# A Nanobody Against a Corynebacterium YlxR Domain Protein

A lone histidine, set on a helix beside a glycine, a lysine and a tyrosine, marked this site on a YlxR domain-containing protein from Corynebacterium. Strand residues and aspartate-rich loops completed the surface. All structures and binding effects described here were computed rather than measured.

Target sequence: MNQMSDSAVSTADQSPASEEPIRTCIATKTRKPQSQLLRIVLDPSDRSTLVADPRRRAAGRGAWITPTLDALELALKRHAFQRALKVSTPVDAGHVRKYLEAITAPRPDR

Starting nanobody (VHH): QVQLVESGGGLVRTGGSLRLSCAASGSIFSFYRMKWYRQAPGLQREWIATILTDGSINYASSVEGRFTGSRENEETVYLYLNNLEPEDTAVYYCEVSDLLGEESYWGQGTQVTVSS

Computed backbone of the complex, before any changes:
Amino acid sequence: MNQMSDSAVSTADQSPASEEPIRTCIATKTRKPQSQLLRIVLDPSDRSTLVADPRRRAAGRGAWITPTLDALELALKRHAFQRALKVSTPVDAGHVRKYLEAITAPRPDR
Amino acid sequence: QVQLVESGGGLVRTGGSLRLSCAASGSIFSFYRMKWYRQAPGLQREWIATILTDGSINYASSVEGRFTGSRENEETVYLYLNNLEPEDTAVYYCEVSDLLGEESYWGQGTQVTVSS
Repeated sequence: MNQMSDSAVSTADQSPASEEPIRTCIATKTRKPQSQLLRIVLDPSDRSTLVADPRRRAAGRGAWITPTLDALELALKRHAFQRALKVSTPVDAGHVRKYLEAITAPRPDR
Repeated sequence: QVQLVESGGGLVRTGGSLRLSCAASGSIFSFYRMKWYRQAPGLQREWIATILTDGSINYASSVEGRFTGSRENEETVYLYLNNLEPEDTAVYYCEVSDLLGEESYWGQGTQVTVSS
């Protein structure tokens, strides 16, 4: 039975809010709820700078990684961002690395 | 309360050079991405360069090899425009955003005019 045809306004697309989508970490190839992963997009202007999108607001194609420095480095080593984001040029992860360092620190004191 | 002040625009002949600067004030240290854009009359704004966190710079292909950026310090960025062509005529803007790109701030722009 196709739920997309019920009379509720695009309500089929609200199901993910109550039932969390499963995404594949491009670094480890493990499947996890998207709340356990970090969405990463390309900067739409330069198409080479990786941008962290923890609130999942950015438009466009996204890649998902476990939010750790190790996963970031593994994804870079494997060129996983190029495959996931469909780019043929090197990517720059400096901003994502800084973001992960900030959230990975044991005590981000006030 | 990031404030950006651009300067260095002007009128030059084809083949000429200019140095643009973007000076930031306020809480710029919390923002790690700086970009240059330009907008010619009647056209959409065009991305030119991104200053990366390590100080290196990515360029748009339209200007690569002719434009060179540098980061003077945490508050000042330069863009050297070389071998200018009439197509480079535009208002040049700098933009600063936080690491997530959720907030951004723009300068007022500086006019570059390249005559034949």

Numbering is sequential along each chain and follows no antibody scheme. In the starting model, the binder's Arg33 and Lys35 formed salt bridges with the target's Asp43. Framework residues Tyr37 and Trp47 met the target loop around Ser45, CDR2 reached from the target's Asp46 to the helix bearing His95, and CDR3 lay against helix and strand. Each variant was made from the running best, initially this design.

## 1. Arg33Ser

Arg33Ser sharply reduced predicted target engagement relative to the starting design, which was retained. The CDR1 arginine had paired with the target's Asp43 and packed against Val51 and His95. Serine offered neither the charge nor the reach, a possible reason why, in this background, the variant could not be placed reliably on the target.

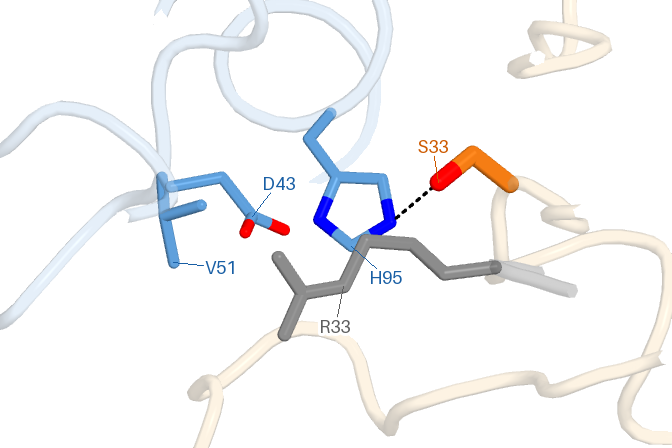
Arg33Ser beside target Asp43, Val51 and His95, with the old side chain in gray, the new one in orange and target residues in blue. Here and below, any dashes link polar atoms that lie close in one sampled model; the description keeps to bonds found in a majority of the models.

## 2. Phe31Glu + Tyr32Leu

Predicted affinity following Phe31Glu + Tyr32Leu turned out higher, and the variant became the running best. In CDR1, Phe31 had made no consistent contact and Tyr32 had only grazed the target's His95. Afterward, Glu31 brushed the target's Lys98, while Leu32 had no stable partner. A carboxylate near lysine may have helped, but such faint contacts explained little, and neither mutation could be credited separately.

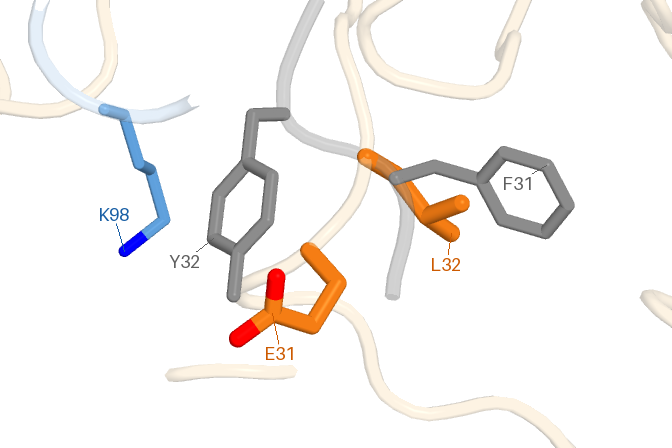
Phe31Glu + Tyr32Leu near target Lys98.

## 3. Leu100Tyr

Leu100Tyr amounted to a predicted setback and was dropped. The CDR3 leucine had packed against the target's Ala52, Pro54 and Tyr99, a largely nonpolar patch. Tyrosine kept Pro54 and Tyr99 but lost Ala52, suggesting that a branched aliphatic side chain fitted this patch more closely than a long, flat ring.

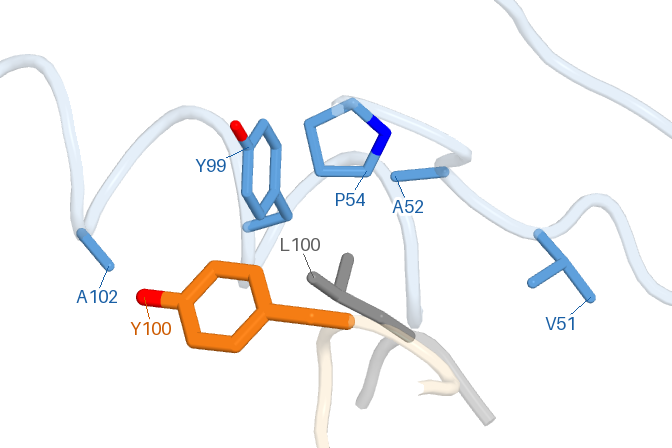
Leu100Tyr among target Val51, Ala52, Pro54, Tyr99 and Ala102.

## 4. Ser30Pro + Thr53His

With Ser30Pro + Thr53His, the binder was predicted to rank far below the running best, which stayed in place. Ser30 in CDR1 had skimmed the target's Lys98, and Thr53 in CDR2 had rested against His95 and Lys98. No dependable binding geometry emerged. Proline may have distorted CDR1, or the imidazole may have crowded the target helix; the pair left the cause open.

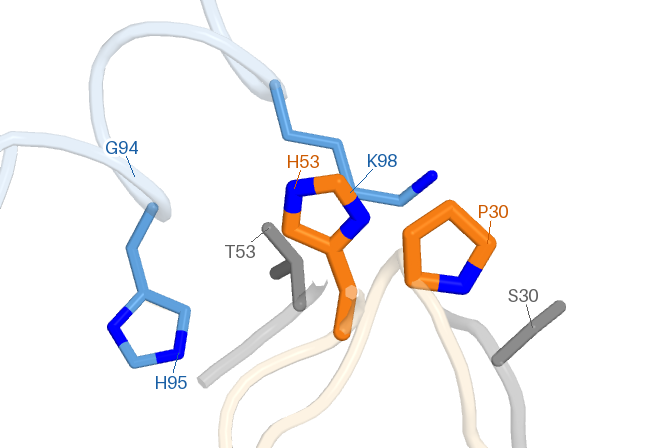
Ser30Pro + Thr53His laid onto the earlier pose, near target Gly94, His95 and Lys98.

## 5. Leu52Ile

Leu52Ile greatly weakened modelled engagement and was not kept. Leu52 in CDR2 had packed against the target's Asp92, whereas the isoleucine variant found no convincing position. The two residues are isomers, so shape was the likely issue: isoleucine branches next to the backbone, which may have disturbed either the packing or the loop.

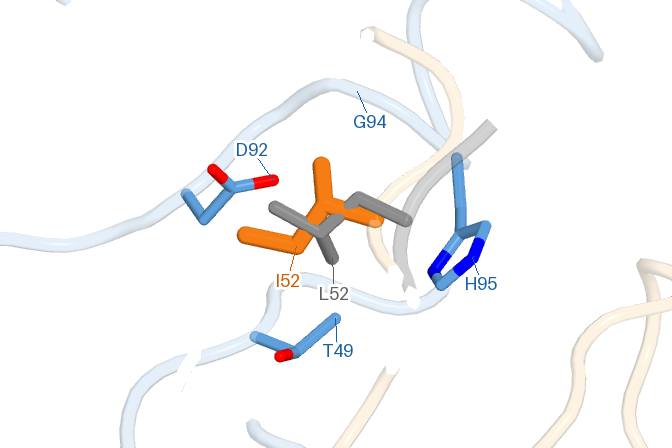
Leu52Ile laid onto the earlier pose, near target Thr49, Asp92, Gly94 and His95.

## 6. Ser30Tyr + Glu31Gln

Computed affinity following Ser30Tyr + Glu31Gln fell far below that of the running best, and both mutations were discarded. The original CDR1 residues had each made only glancing contact with the target's Lys98, yet the variant's placement became uncertain. Added bulk or the loss of negative charge near the lysine could have contributed, although the contacts hardly accounted for so large a change.

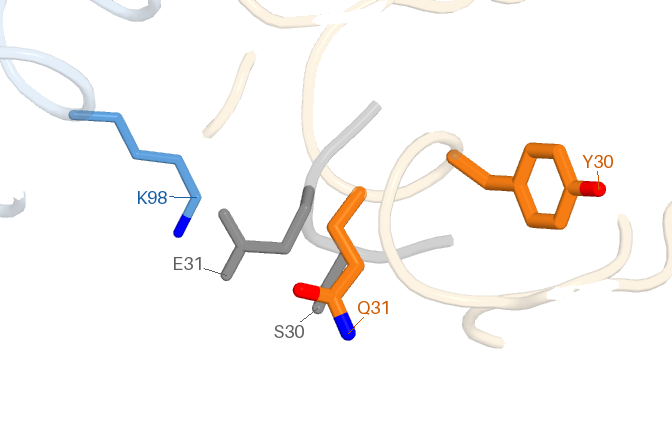
Ser30Tyr + Glu31Gln laid onto the earlier pose, beside target Lys98.

## 7. Arg33Ser + Thr50Ser

Arg33Ser + Thr50Ser was a predicted improvement and became the running best. The binder gave up the arginine's salt bridge to the target's Asp43, but Ser33 hydrogen-bonded to His95, with backbone participation as well. Ser50 in CDR2 preserved the hydrogen bond to the target's Asp46 and also packed against it.

Neighboring contacts shifted too. The binder's Glu31 settled against the target's Lys98 and Leu32 against His95, while Thr53 left His95 and gained a backbone hydrogen bond with the target's Asp92. A short residue at position 33 may have let CDR1 approach the helix more closely. Since Arg33Ser alone had fared badly in variant 1, its effect apparently depended on the changes at positions 31 and 32, at position 50, or both.

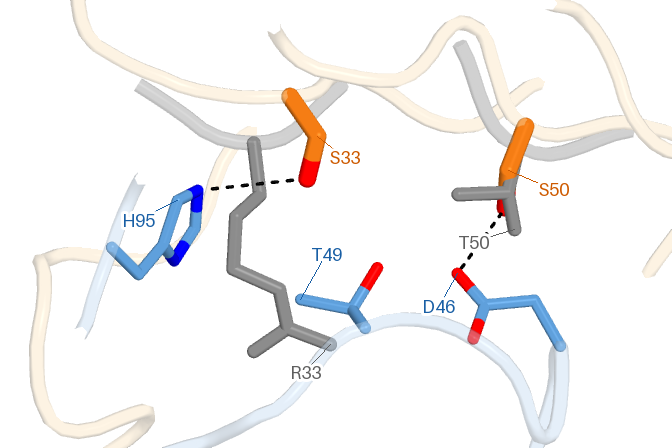
Arg33Ser + Thr50Ser near target Asp46, Thr49 and His95, with the old binder laid onto the new pose.

## 8. Glu103Pro

With Glu103Pro, the binder was expected to rank far below the running best, and glutamate was retained. This CDR3 residue had no lasting contact with the target, so lost contacts could not explain why the modelled complex became unreliable. Proline restricts the backbone and lacks an amide hydrogen, and may have reshaped the loop carrying the binder's Leu99 and Leu100.

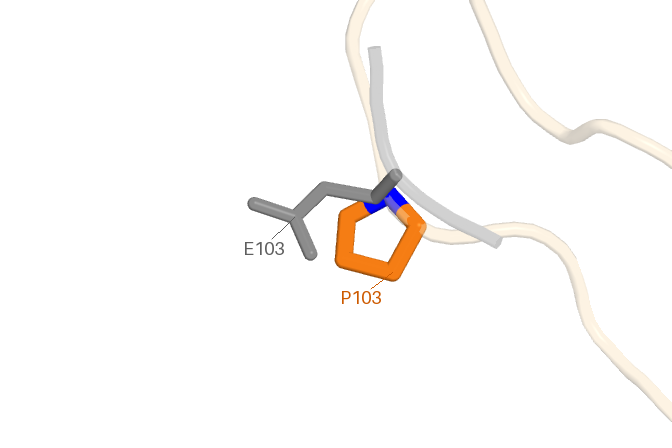
Glu103Pro, with no target residue close enough to be drawn.

## 9. Ser97Ala + Gly101Asn

Ser97Ala + Gly101Asn cut predicted engagement steeply, leaving the running best unchanged. In CDR3, Ser97 had only just reached the target's His95, and Gly101 its Val51. The variant gave no trustworthy arrangement. With so little direct contact at stake, an effect on loop shape seemed plausible, through loss of the serine hydroxyl or of glycine's backbone freedom.

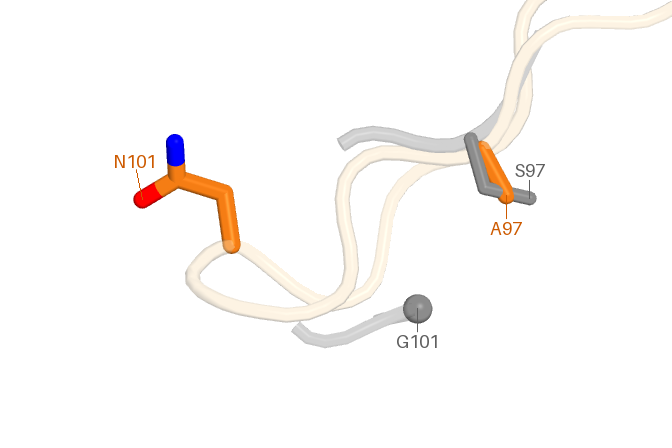
Ser97Ala + Gly101Asn laid onto the earlier pose, with no target residue close enough to be drawn.

## 10. Asn58Ser

Modelled affinity following Asn58Ser turned out higher, and the mutation was carried forward. Asn58 in CDR2 had hydrogen-bonded to the target's Ser48, whereas serine made only light contact with Asp46 and Ser48. The contacts alone did not explain the gain, though a smaller residue may have left this target loop more room.

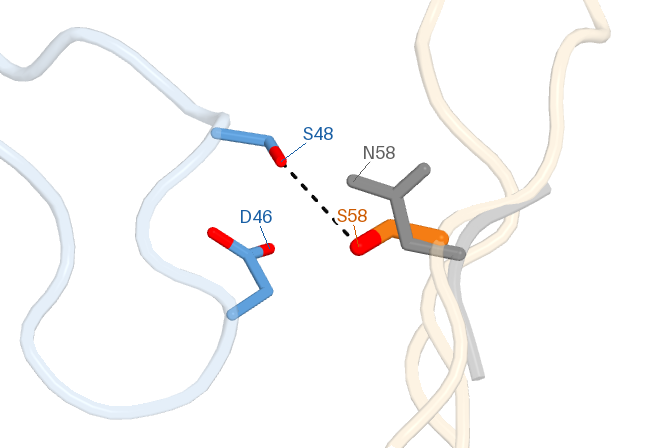
Asn58Ser beside target Asp46 and Ser48.

## 11. Ser50His + Glu102Gln

Ser50His + Glu102Gln was a large predicted setback and was set aside. The binder's Ser50 had been hydrogen-bonded and packed against the target's Asp46, and Glu102 in CDR3 had formed a salt bridge with Arg55. The variant had no well-defined binding mode. Histidine may have been too large for the space, and glutamine could not supply the charge for the salt bridge; either could have been responsible.

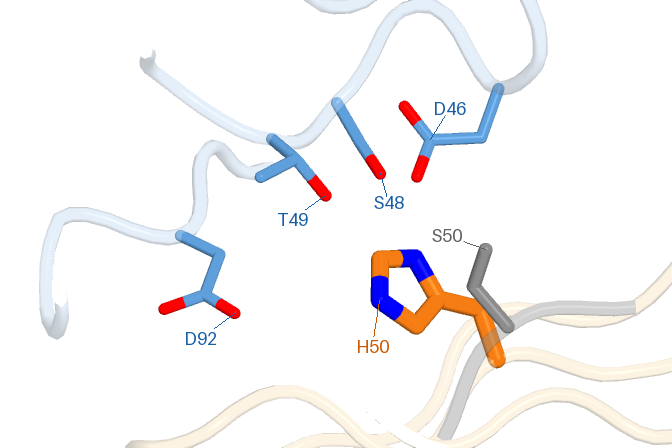
Ser50His near target Asp46, Ser48, Thr49 and Asp92.

## 12. Ser50Thr

With Ser50Thr, the binder was predicted to rank above the running best, and replaced it. The restored threonine hydrogen-bonded to the target's Asp46 and packed against it, just as serine had. Its methyl group may have filled space or steadied the hydroxyl. This reversal also suggested that the gain in variant 7 had owed more to Arg33Ser than to Thr50Ser, although position 58 had changed in between.

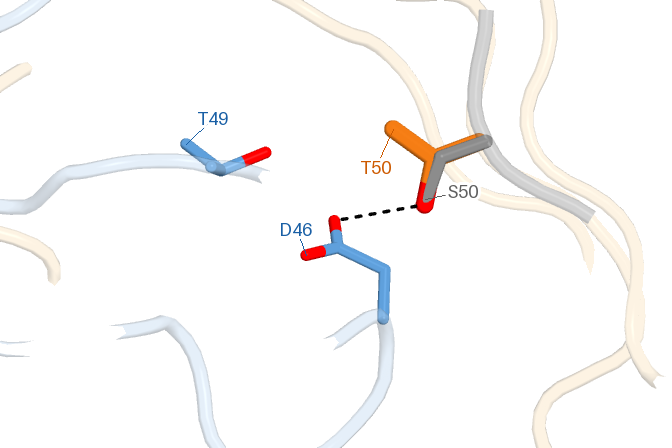
Ser50Thr beside target Asp46 and Thr49.

## 13. Leu99Gln + Leu100Gln

Leu99Gln + Leu100Gln strongly diminished computed engagement and was not adopted. The binder's Leu99 had packed against the target's His95 and Lys98, and Leu100 against Ala52, Pro54 and Tyr99. With both replaced, no credible complex was obtained. Polar amides are costly to bury without hydrogen-bonding partners and were probably poor substitutes for this hydrophobic pair, though the share of each was unknown.

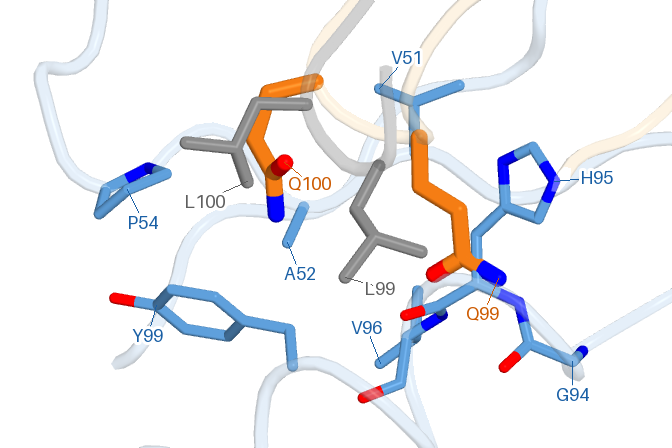
Leu99Gln + Leu100Gln laid onto the earlier pose, near target Val51, Ala52, Pro54, His95 and Tyr99.

## 14. Glu31Leu + Thr53Ser

Expected affinity following Glu31Leu + Thr53Ser was much lower, so the running best stood. The binder's Glu31 had lain against the target's Lys98, while Thr53 had hydrogen-bonded to Asp92 and packed against Asp92 and Gly94. The variant's position was unresolved. Leucine removed a charge complementary to the lysine, and serine kept the hydroxyl but lost a methyl group that may have fitted against the glycine. The two effects could not be separated.

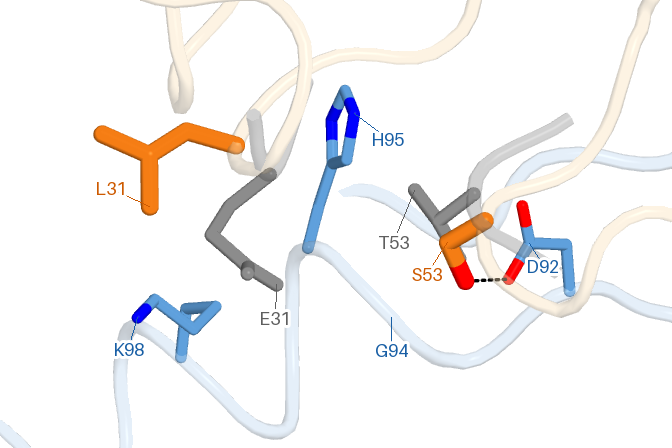
Glu31Leu + Thr53Ser near target Asp92, Gly94, His95 and Lys98.

## 15. Leu52Tyr + Ser58Gln

Leu52Tyr + Ser58Gln was a major setback in the predictions, and neither mutation was kept. The binder's Leu52 had packed against the target's Ser48 and Asp92, with Ser58 lightly touching Asp46 and Ser48. Both replacements enlarged CDR2, and the variant could not be positioned with confidence. Crowding was a reasonable inference, consistent with the earlier preference for serine over asparagine at position 58.

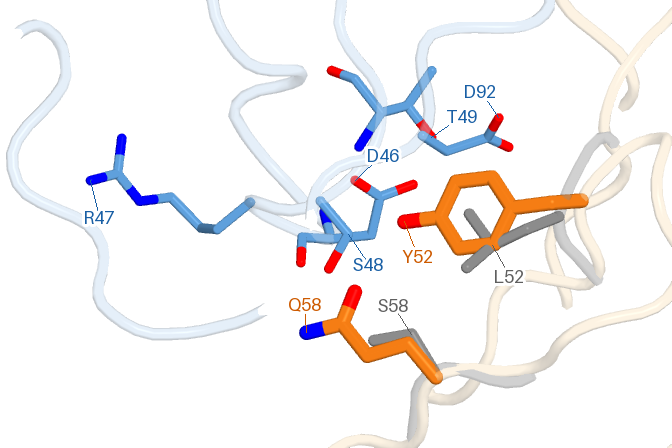
Leu52Tyr + Ser58Gln laid onto the earlier pose, near target Asp46, Arg47, Ser48, Thr49 and Asp92.

## 16. Glu31Leu + Thr50Ile

With Glu31Leu + Thr50Ile, the binder was predicted to rank far below the running best, which was retained. The binder's Glu31 had packed against the target's Lys98, and Thr50 had hydrogen-bonded to Asp46; the variant yielded no reliable model of binding. Isoleucine kept threonine's branching but lacked its hydroxyl. However, Glu31Leu had also been present in variant 14, so the loss could not be assigned to position 50.

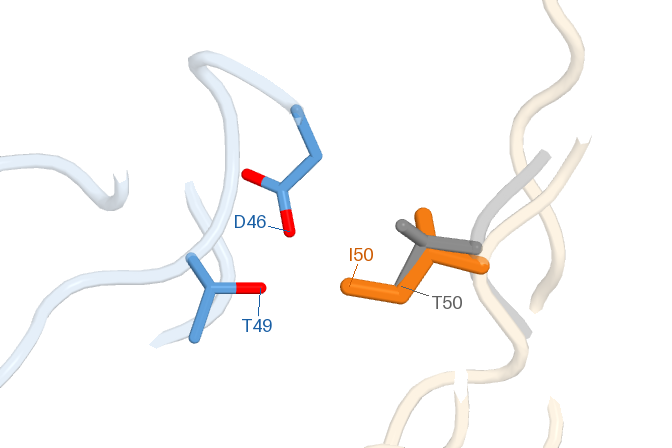
Thr50Ile beside target Asp46 and Thr49.

## What the target favored

The best design overall was variant 12, carrying Phe31Glu + Tyr32Leu + Arg33Ser + Asn58Ser relative to the start. It was predicted to bind far better than the starting nanobody, with a confidently modelled interface.

Final sequence: QVQLVESGGGLVRTGGSLRLSCAASGSIFSELSMKWYRQAPGLQREWIATILTDGSISYASSVEGRFTGSRENEETVYLYLNNLEPEDTAVYYCEVSDLLGEESYWGQGTQVTVSS

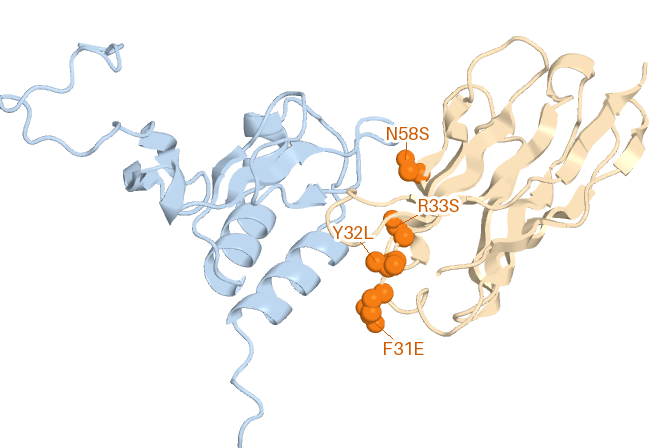
The final complex, with the target in pale blue, the binder in pale orange and side chains that differ from the start as orange spheres.

At the target helix, the predictions favored an acidic binder residue at position 31 beside Lys98, leucine at 32 against His95 and, in that setting, a small hydrogen-bonding serine at 33. In CDR3 they favored aliphatic packing, with Leu99 on the target's His95 and Lys98, and Leu100 on Ala52, Pro54 and Tyr99.

At the target's acidic loops, they favored compact hydroxyl-bearing residues: binder Thr50 for Asp46 and Thr53 for Asp92, with leucine at 52 and a small serine at 58. The binder's Lys35 paired with the target's Asp43, and framework Tyr37 and Trp47 held the loop at Ser45 and Asp46, although these three binder positions were never varied.

The predictions disfavored isoleucine at binder position 52, tyrosine at 100 and proline at 103. On the weaker evidence of paired mutations, they also argued against bulkier CDR2 residues, loss of the charge at 31, polar replacements for the CDR3 leucines, and changes to the supporting loop residues Ser30, Ser97 and Gly101.